Client: An aspartate on one helix of my target, a YlxR domain-containing protein from Actinomycetes, faces the CDR2 loop of a nanobody.

The target sequence is: MVQRRGSDLTHIGPVRTCIGCRARTLPSELLRVVVVDGAVVPDTRRRLPGRGAWLHPDPDCLRNAEKRRAFPRAFRVQGPLDVERVRGHLEQCGQEVMGSPRDQQEARKQVDPS

The starting nanobody is: QVQLVESGGGLVQAGGSLRLSCAASGFTSGFNPMAWFRRAPGKEREFVAAILRLGRTTFYTDSVKGRFTISRDHAKNTVSLQMNSLRPEDTAVYYCAAVAYNYGTGRRYTYWGQGTRVTVSA

Folding the sequences together gives this model.
């Protein structure tokens, strides 16, 4: 049940659907989120119990999920859920494209031999 | 598997414009976040611009804000960098890069093109 687009892959596990953009992709590309005390929280280590949903680490995917009211439906809860912890996490992930320690030439700080 | 091929580099006069393109292939789940980096002679490679998966969220280094625009075309699997008001200090080899989503280990640009040279003459 791996996605078979392009060449590929061995040992691909199950795919997941992003709750925001609805694309099906590998779980390694997605953030798992769960509900804790009325809030949707990031579960980056995938250790939190309960029903999970999956989301690209992209603020626009969160915005889509909010617009569609996808979290209450997916978690089968009434009333609004607080998504601010997830929003903050995704904003940091987005900004890391400029400050990633391994990509933003920080690895060139050492005089690398060759 | 994943292959990134830059094009559109060349020689241009200061004040001119140039459009770089990066053709991406081999991604299993569609477009990942992508970026342009550049390396000027004698300098370290630096971040220029990035665009996230859905094409709506972008980032730019300060020295190019207002002059460069990154965009993507999902149907063609391409990311482009429109460079306007070019200056001699923009002279560099420009590299296209893409993130392999390794959630939990930080965001890393795993895939890199071979680069396209941009020279801006005074």
């Amino acid at each position: 049940m791996v996605q078979r687009r392009g060449s590929d892959l061995t040992h691909i596990g199950p795919v997941r659907t992003c709750i925001g953009c609805r694309a099906r992709t590998l779980p390694s590309e997605l953030l798992r989120v769960v509900v804790v005390d009325g809030a949707v929280v990031p579960d980056t280590r995938r250790r939190l119990p309960g029903r999970g949903a999956w989301l690209h680490p992209d603020p626009d995917c969160l915005r889509n999920a909010e617009k569609r009211r996808a979290f209450p439906r997916a978690f089968r809860v009434q009333g609004p859920l607080d998504v601010e912890r997830v929003r903050g996490h995704l904003e940091q992930c987005g900004q890391e494209v400029m400050g990633s320690p391994r990509d933003q030439q920080e690895a060139r700080k050492q005089v690398d031999p060759s | 598997q994943v292959q990134l091929v830059e094009s559109g580099g060349g020689l241009v006069q200061a004040g001119g414009s140039l459009r770089l393109s990066c053709a991406a292939s081999g991604f299993t789940s569609g477009f990942n976040p992508m970026a342009w980096f550049r390396r000027a002679p004698g300098k370290e490679r630096e971040f220029v611009a990035a665009i996230l998966r859905l094409g709506r969220t972008t980032f730019y280094t300060d020295s190019v804000k207002g002059r460069f625009t990154i965009s993507r075309d999902h149907a063609k699997n391409t990311v482009s960098l429109q460079m306007n008001s070019l200056r001699p200090e923009d002279t560099a080899v420009y590299y296209c890069a893409a993130v392999a989503y390794n959630y939990g280990t930080g965001r890393r640009y795993t895939y890199w093109g071979q680069g396209t040279r941009v020279t801006v003459s005074a």

Consultant: Every structure and binding effect here is computed, not measured. Numbering runs sequentially along each chain, with no antibody scheme. Each trial alters the reference, meaning the best binder so far, and only an improvement is carried forward.

Client: What comes of serine 29 to arginine with phenylalanine 59 to leucine?

Consultant: The pair is predicted to weaken binding. In the reference, Ser29 in CDR1 hydrogen-bonds to target Glu29, and Phe59 in CDR2 lies against target Gly94, Gln95, Val97 and Met98. The variant cannot be placed reliably, and neither substitution can be singled out.

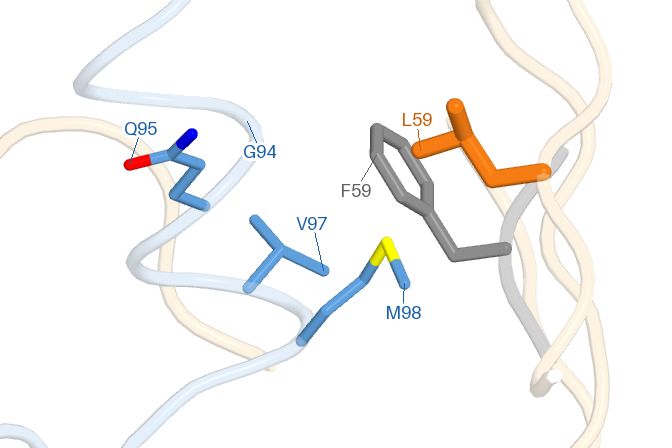
Phenylalanine 59 to leucine, with the old side chain gray, the new one orange, and target Gly94, Gln95, Val97 and Met98 blue. Only one of the repeated predictions is pictured each time, with dashes for its possible hydrogen bonds; the text counts only contacts that most of the models share.

Client: And leucine 52 to lysine with leucine 54 to arginine, in CDR2?

Consultant: Predicted binding is reduced. Leu52 touches target Asp58 and Pro59, and Leu54 touches target Asp60 and Cys61. Positive charges might seem suited to those aspartates, yet no dependable pose emerges. Perhaps nonpolar packing matters more here.

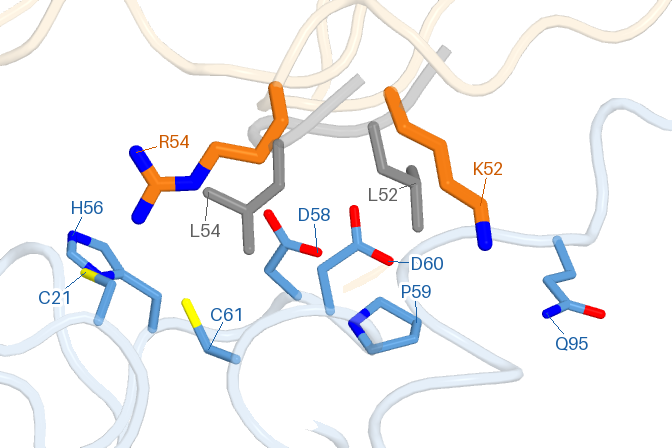
Leucine 52 to lysine and leucine 54 to arginine, near target Asp58, Pro59, Asp60 and Cys61.

Client: What about leucine 52 to asparagine alone?

Consultant: It is expected to hurt. The new contacts are uncertain, but a smaller, polar side chain probably covers target Pro59 less well than leucine does.

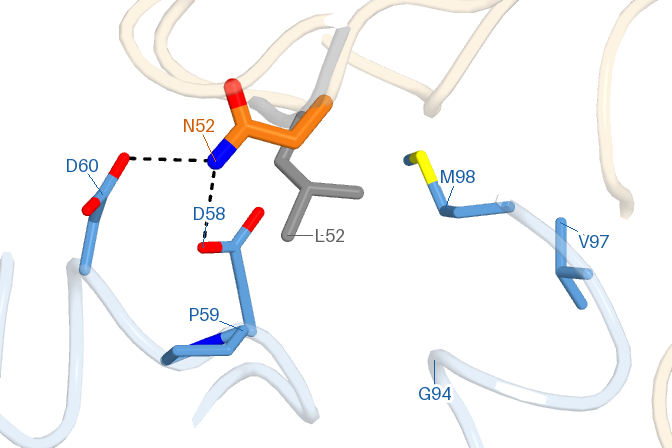
Leucine 52 to asparagine, near target Asp58, Pro59 and Val97.

Client: How about threonine 57 to leucine with tyrosine 103 to phenylalanine?

Consultant: The calculation disfavors them. Each removes a hydrogen-bonding hydroxyl: Thr57 in CDR2 bonds to target Asp60, and Tyr103 in CDR3 to target His89. With no trustworthy pose, either loss is only a possible cause.

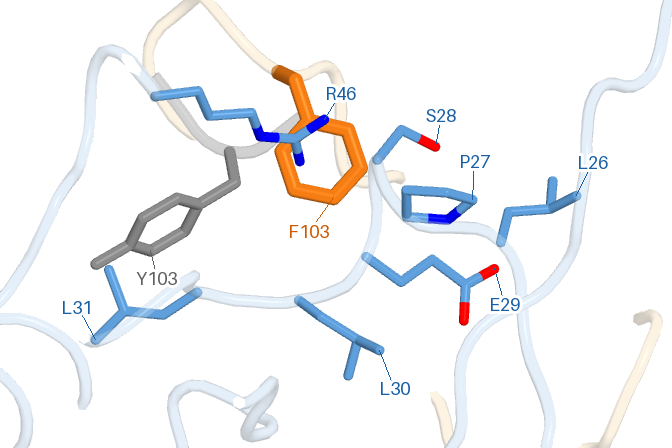
Tyrosine 103 to phenylalanine, overlaid on the earlier pose near target Ser28, Leu30 and Leu31.

Client: And tyrosine 103 to asparagine by itself?

Consultant: Predicted binding is essentially unchanged, so the reference stays. Asn103 keeps the backbone hydrogen bond to target Ser28 but gives up target Leu31, Thr44, Pro57 and His89. The binder shifts, and its Phe59 leaves target Val97. The tyrosine appears dispensable, which casts suspicion on losing Thr57 in the previous trial.

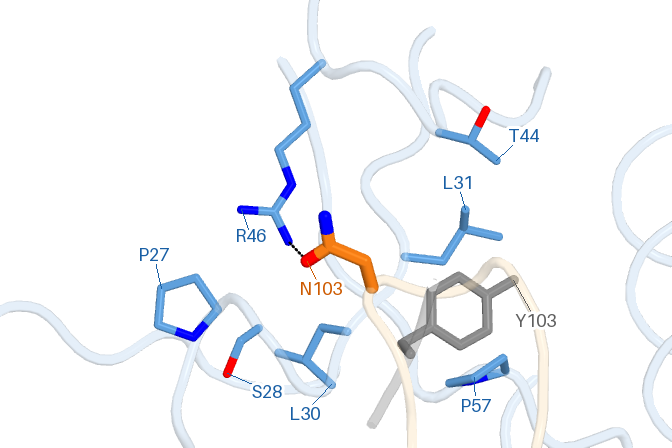
Tyrosine 103 to asparagine, near target Ser28, Leu31, Thr44 and Pro57.

Client: What does arginine 56 to tyrosine do?

Consultant: It is predicted to strengthen binding greatly, and this variant becomes the reference. Arg56 in CDR2 rests on target Asp60, but close to the like charge of target Arg63. Tyr56 keeps that packing and adds a backbone hydrogen bond to Asp60 and a hydrogen bond to target Asn64. Binder Leu54 also gains contacts with both. The likely benefit is that a neutral ring relieves repulsion and lets the loop settle against the helix.

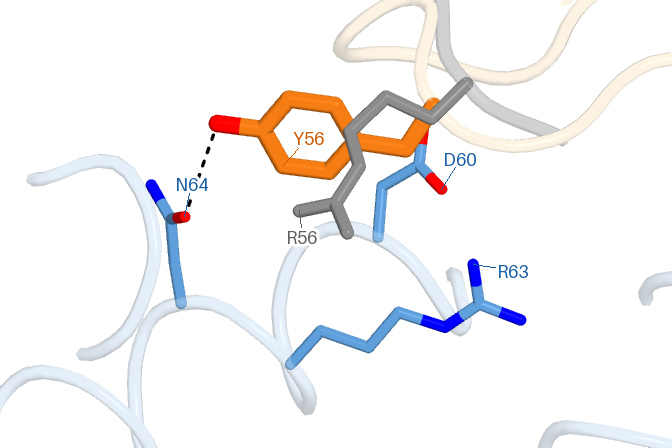
Arginine 56 to tyrosine, near target Asp60, Arg63 and Asn64.

Client: What of leucine 54 to glycine with tyrosine 56 to glycine?

Consultant: Together they are predicted to be harmful. Both glycines make backbone hydrogen bonds, but the packing against target Cys21, Asp60, Cys61 and Asn64 disappears. The binder moves, and its Thr57 loses its bonds to Asp60. The two larger side chains probably brace the loop as well as filling space.

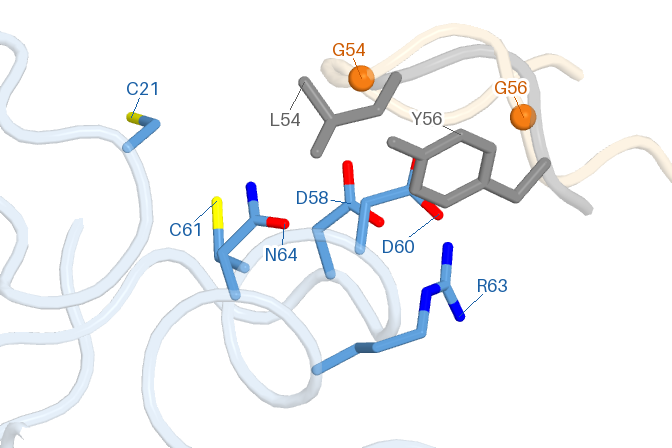
Leucine 54 to glycine and tyrosine 56 to glycine, near target Cys21, Asp60, Cys61 and Asn64.

Client: And arginine 53 to glutamine?

Consultant: That is predicted to weaken binding. Gln53 retains this CDR2 position's backbone bond to target Asp58 and touches target Cys61, but loses the hydrogen bond to target His56 and the contact with target Cys21. Arginine's reach, and perhaps its charge, seem to suit this spot.

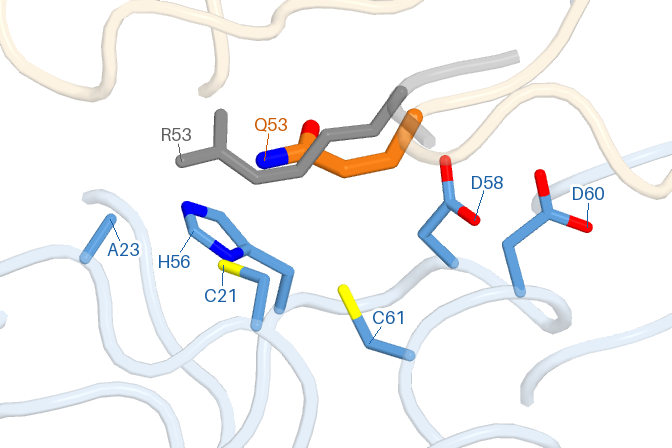
Arginine 53 to glutamine, near target Cys21, His56, Asp58 and Cys61.

Client: How do proline 33 to tyrosine and arginine 108 to lysine fare?

Consultant: Predicted binding is sharply reduced. Tyr33 in CDR1 keeps proline's contact with target Val97 and adds a hydrogen bond to the backbone of target Gly94. Position 108 in CDR3 only grazes the target either way. However, the pose changes, separating binder Arg53 from target Cys21 and binder Leu54 from target Asn64. The new contacts may come at CDR2's expense.

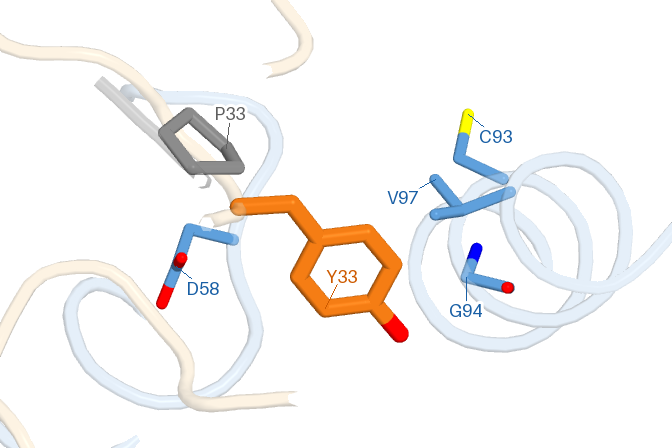
Proline 33 to tyrosine, near target Asp58, Gly94 and Val97.

Client: What about phenylalanine 59 to isoleucine with valine 99 to phenylalanine?

Consultant: The pair is expected to help, and both enter the reference. Ile59 loses the ring's contacts with target Gly94 and Met98, while Phe99 in CDR3 presses against target Val97, which valine hardly reaches. The binder shifts, bringing its Arg108 onto target Glu96. Better coverage of nonpolar Val97 is a plausible reason, though neither substitution is tested alone.

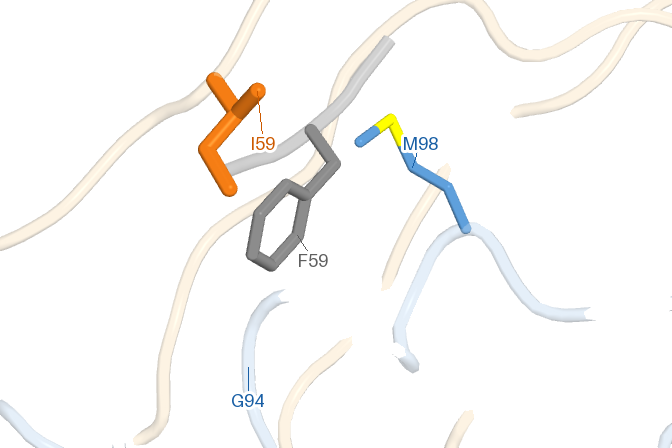
Phenylalanine 59 to isoleucine, near target Gly94 and Met98.

Client: And asparagine 32 to histidine, in CDR1?

Consultant: It is disfavored by the calculation. Neither residue touches the target consistently, so direct contacts do not explain this. The effect may be indirect, since the binder moves and its Ser29 loses target Thr25 and His56.

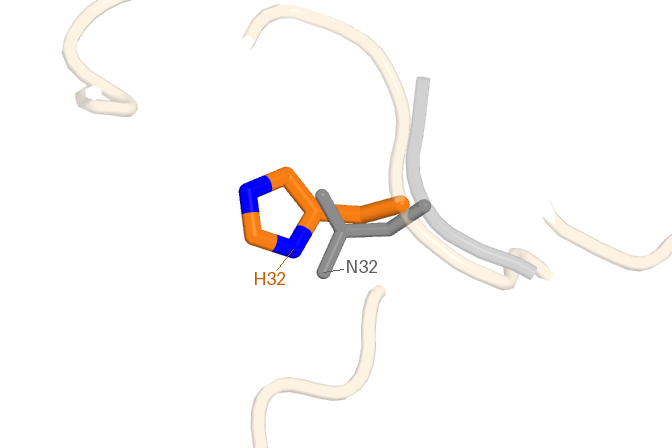
Asparagine 32 to histidine, with no target residue close enough to draw.

Client: What follows from tyrosine 103 to histidine with tyrosine 109 to methionine?

Consultant: They are predicted to be very harmful. In the reference, Tyr103 sits among target Leu30, Leu31, Thr44 and Pro57, and Tyr109, also in CDR3, touches target Gln110. The variant has no credible placement, leaving the cause unresolved.

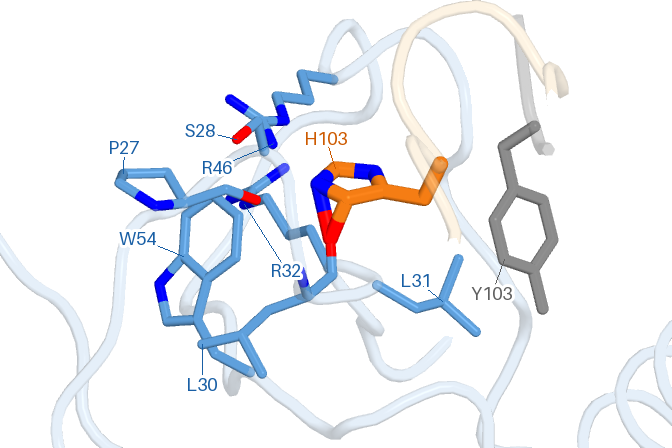
Tyrosine 103 to histidine, near target Ser28, Leu30 and Leu31.

Client: And arginine 53 to tryptophan with tyrosine 109 to glutamine?

Consultant: These are expected to hurt badly, again with no reliable pose. A bulky indole may fit poorly where Arg53 meets target His56 and Asp58. This trial and the previous one also both remove Tyr109, so its ring may matter.

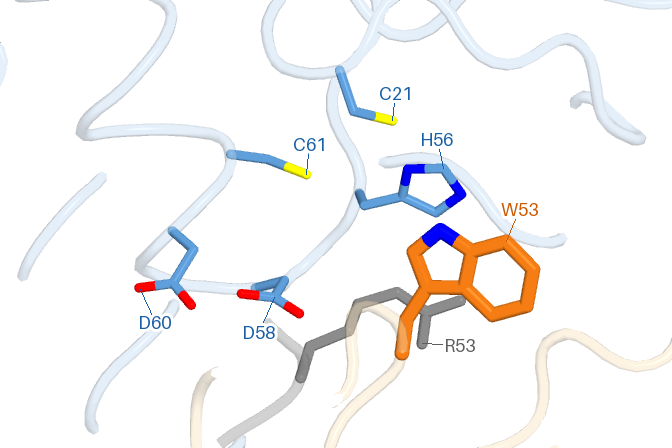
Arginine 53 to tryptophan, near target Cys21, His56 and Asp58.

Client: How about tyrosine 103 to tryptophan with threonine 110 to tyrosine?

Consultant: Predicted binding is greatly reduced. Trp103 keeps tyrosine's packing, and hydrogen-bonds to the backbone of target Leu30 instead of target His89. Position 110 in CDR3 trades contact with target Gln104 for a bond to the backbone of target Val97. Those contacts look reasonable, but the added bulk may displace the binder, whose Ser29 loses target His56 and whose Leu54 loses target Cys61.

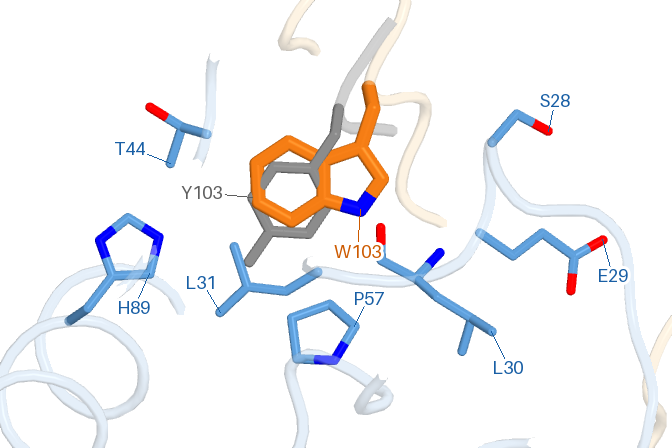
Tyrosine 103 to tryptophan, near target Ser28, Leu30, Leu31 and His89.

Client: What about isoleucine 59 to phenylalanine with tyrosine 103 to serine?

Consultant: Predicted binding is improved, making this the reference. Ser103 makes no lasting contact, and binder Ser29 lets go of target Thr25 and Glu29. In exchange, Phe59 covers target Gly94, Gln95, Val97 and Met98, where isoleucine has no steady hold. In the shifted pose, binder Ala50 and Leu52 reach Val97, and Arg53 regains target Cys21. Packing on this helix seems to outweigh the losses, though the credit cannot be divided.

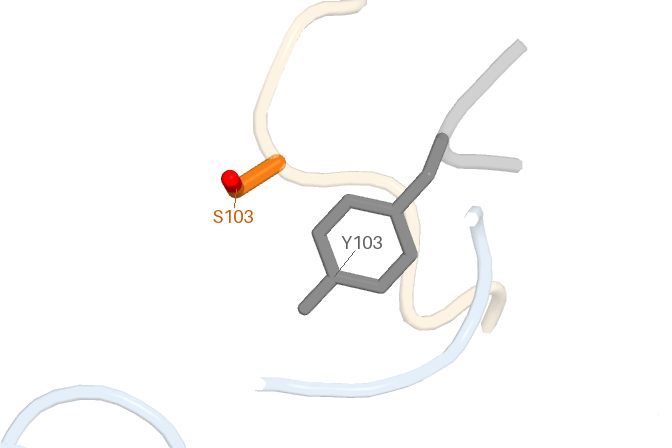
Tyrosine 103 to serine, with the old binder overlaid on the new pose and no target residue close enough to draw.

Client: And arginine 53 to histidine with phenylalanine 59 to tryptophan?

Consultant: The calculation strongly disfavors the pair, so the reference stays. His53 still touches target His56, but loses arginine's hydrogen bond to it, the backbone bond to target Asp58 and the contact with target Cys21. Trp59 keeps target Gly94, Val97 and Met98 but leaves Gln95. The binder moves, so that its Arg107 meets target Glu96 and its Leu54 loses the backbone bond to target Asp60. The loss of CDR2 hydrogen bonds is a likely cause, though either substitution could be responsible.

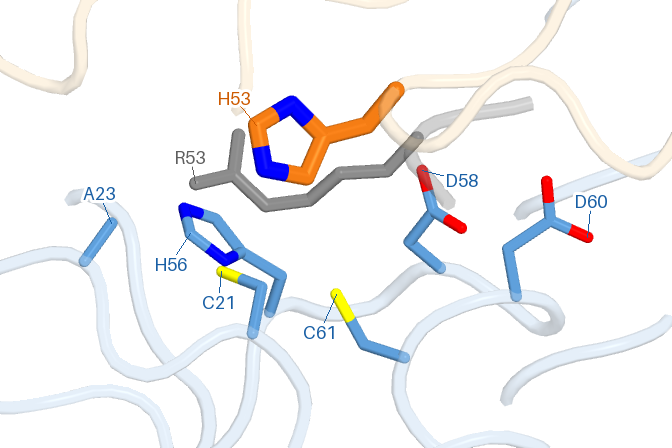
Arginine 53 to histidine, near target Cys21, His56, Asp58 and Asp60.

Client: Which design is best overall?

Consultant: The current reference, which is predicted to bind far better than the start and has a confidently modelled interface. It carries arginine 56 to tyrosine, valine 99 to phenylalanine and tyrosine 103 to serine.

Its sequence is: QVQLVESGGGLVQAGGSLRLSCAASGFTSGFNPMAWFRRAPGKEREFVAAILRLGYTTFYTDSVKGRFTISRDHAKNTVSLQMNSLRPEDTAVYYCAAFAYNSGTGRRYTYWGQGTRVTVSA

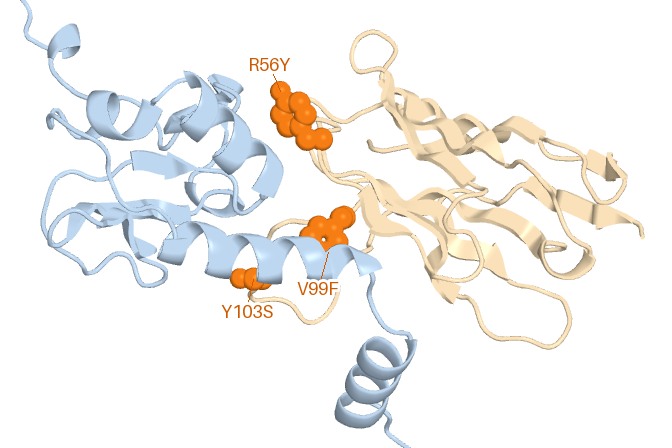
The whole final complex, with the target pale blue, the binder pale orange and side chains that differ from the start as orange spheres.

Client: So what does this target want from a binder?

Consultant: The predictions favor a CDR2 loop fitted around target Asp60, with hydrogen bonds from the loop's backbone and from its Thr57. They favor nonpolar leucines at binder positions 52 and 54, and a long Arg53 reaching target His56. The clearest gain is a neutral, hydrogen-bonding Tyr56 beside target Arg63 and Asn64.

They also favor aromatic packing around target Val97 and Met98, supplied by binder Phe59, Phe99 and Tyr109, with Arg108 forming a salt bridge to target Glu96. That evidence is less direct, as it comes from paired substitutions. Binder position 103 can be small and polar.

They argue against a positive charge near target Arg63, polar or glycine replacements for the CDR2 leucines, and added bulk that shifts CDR2 off its contacts.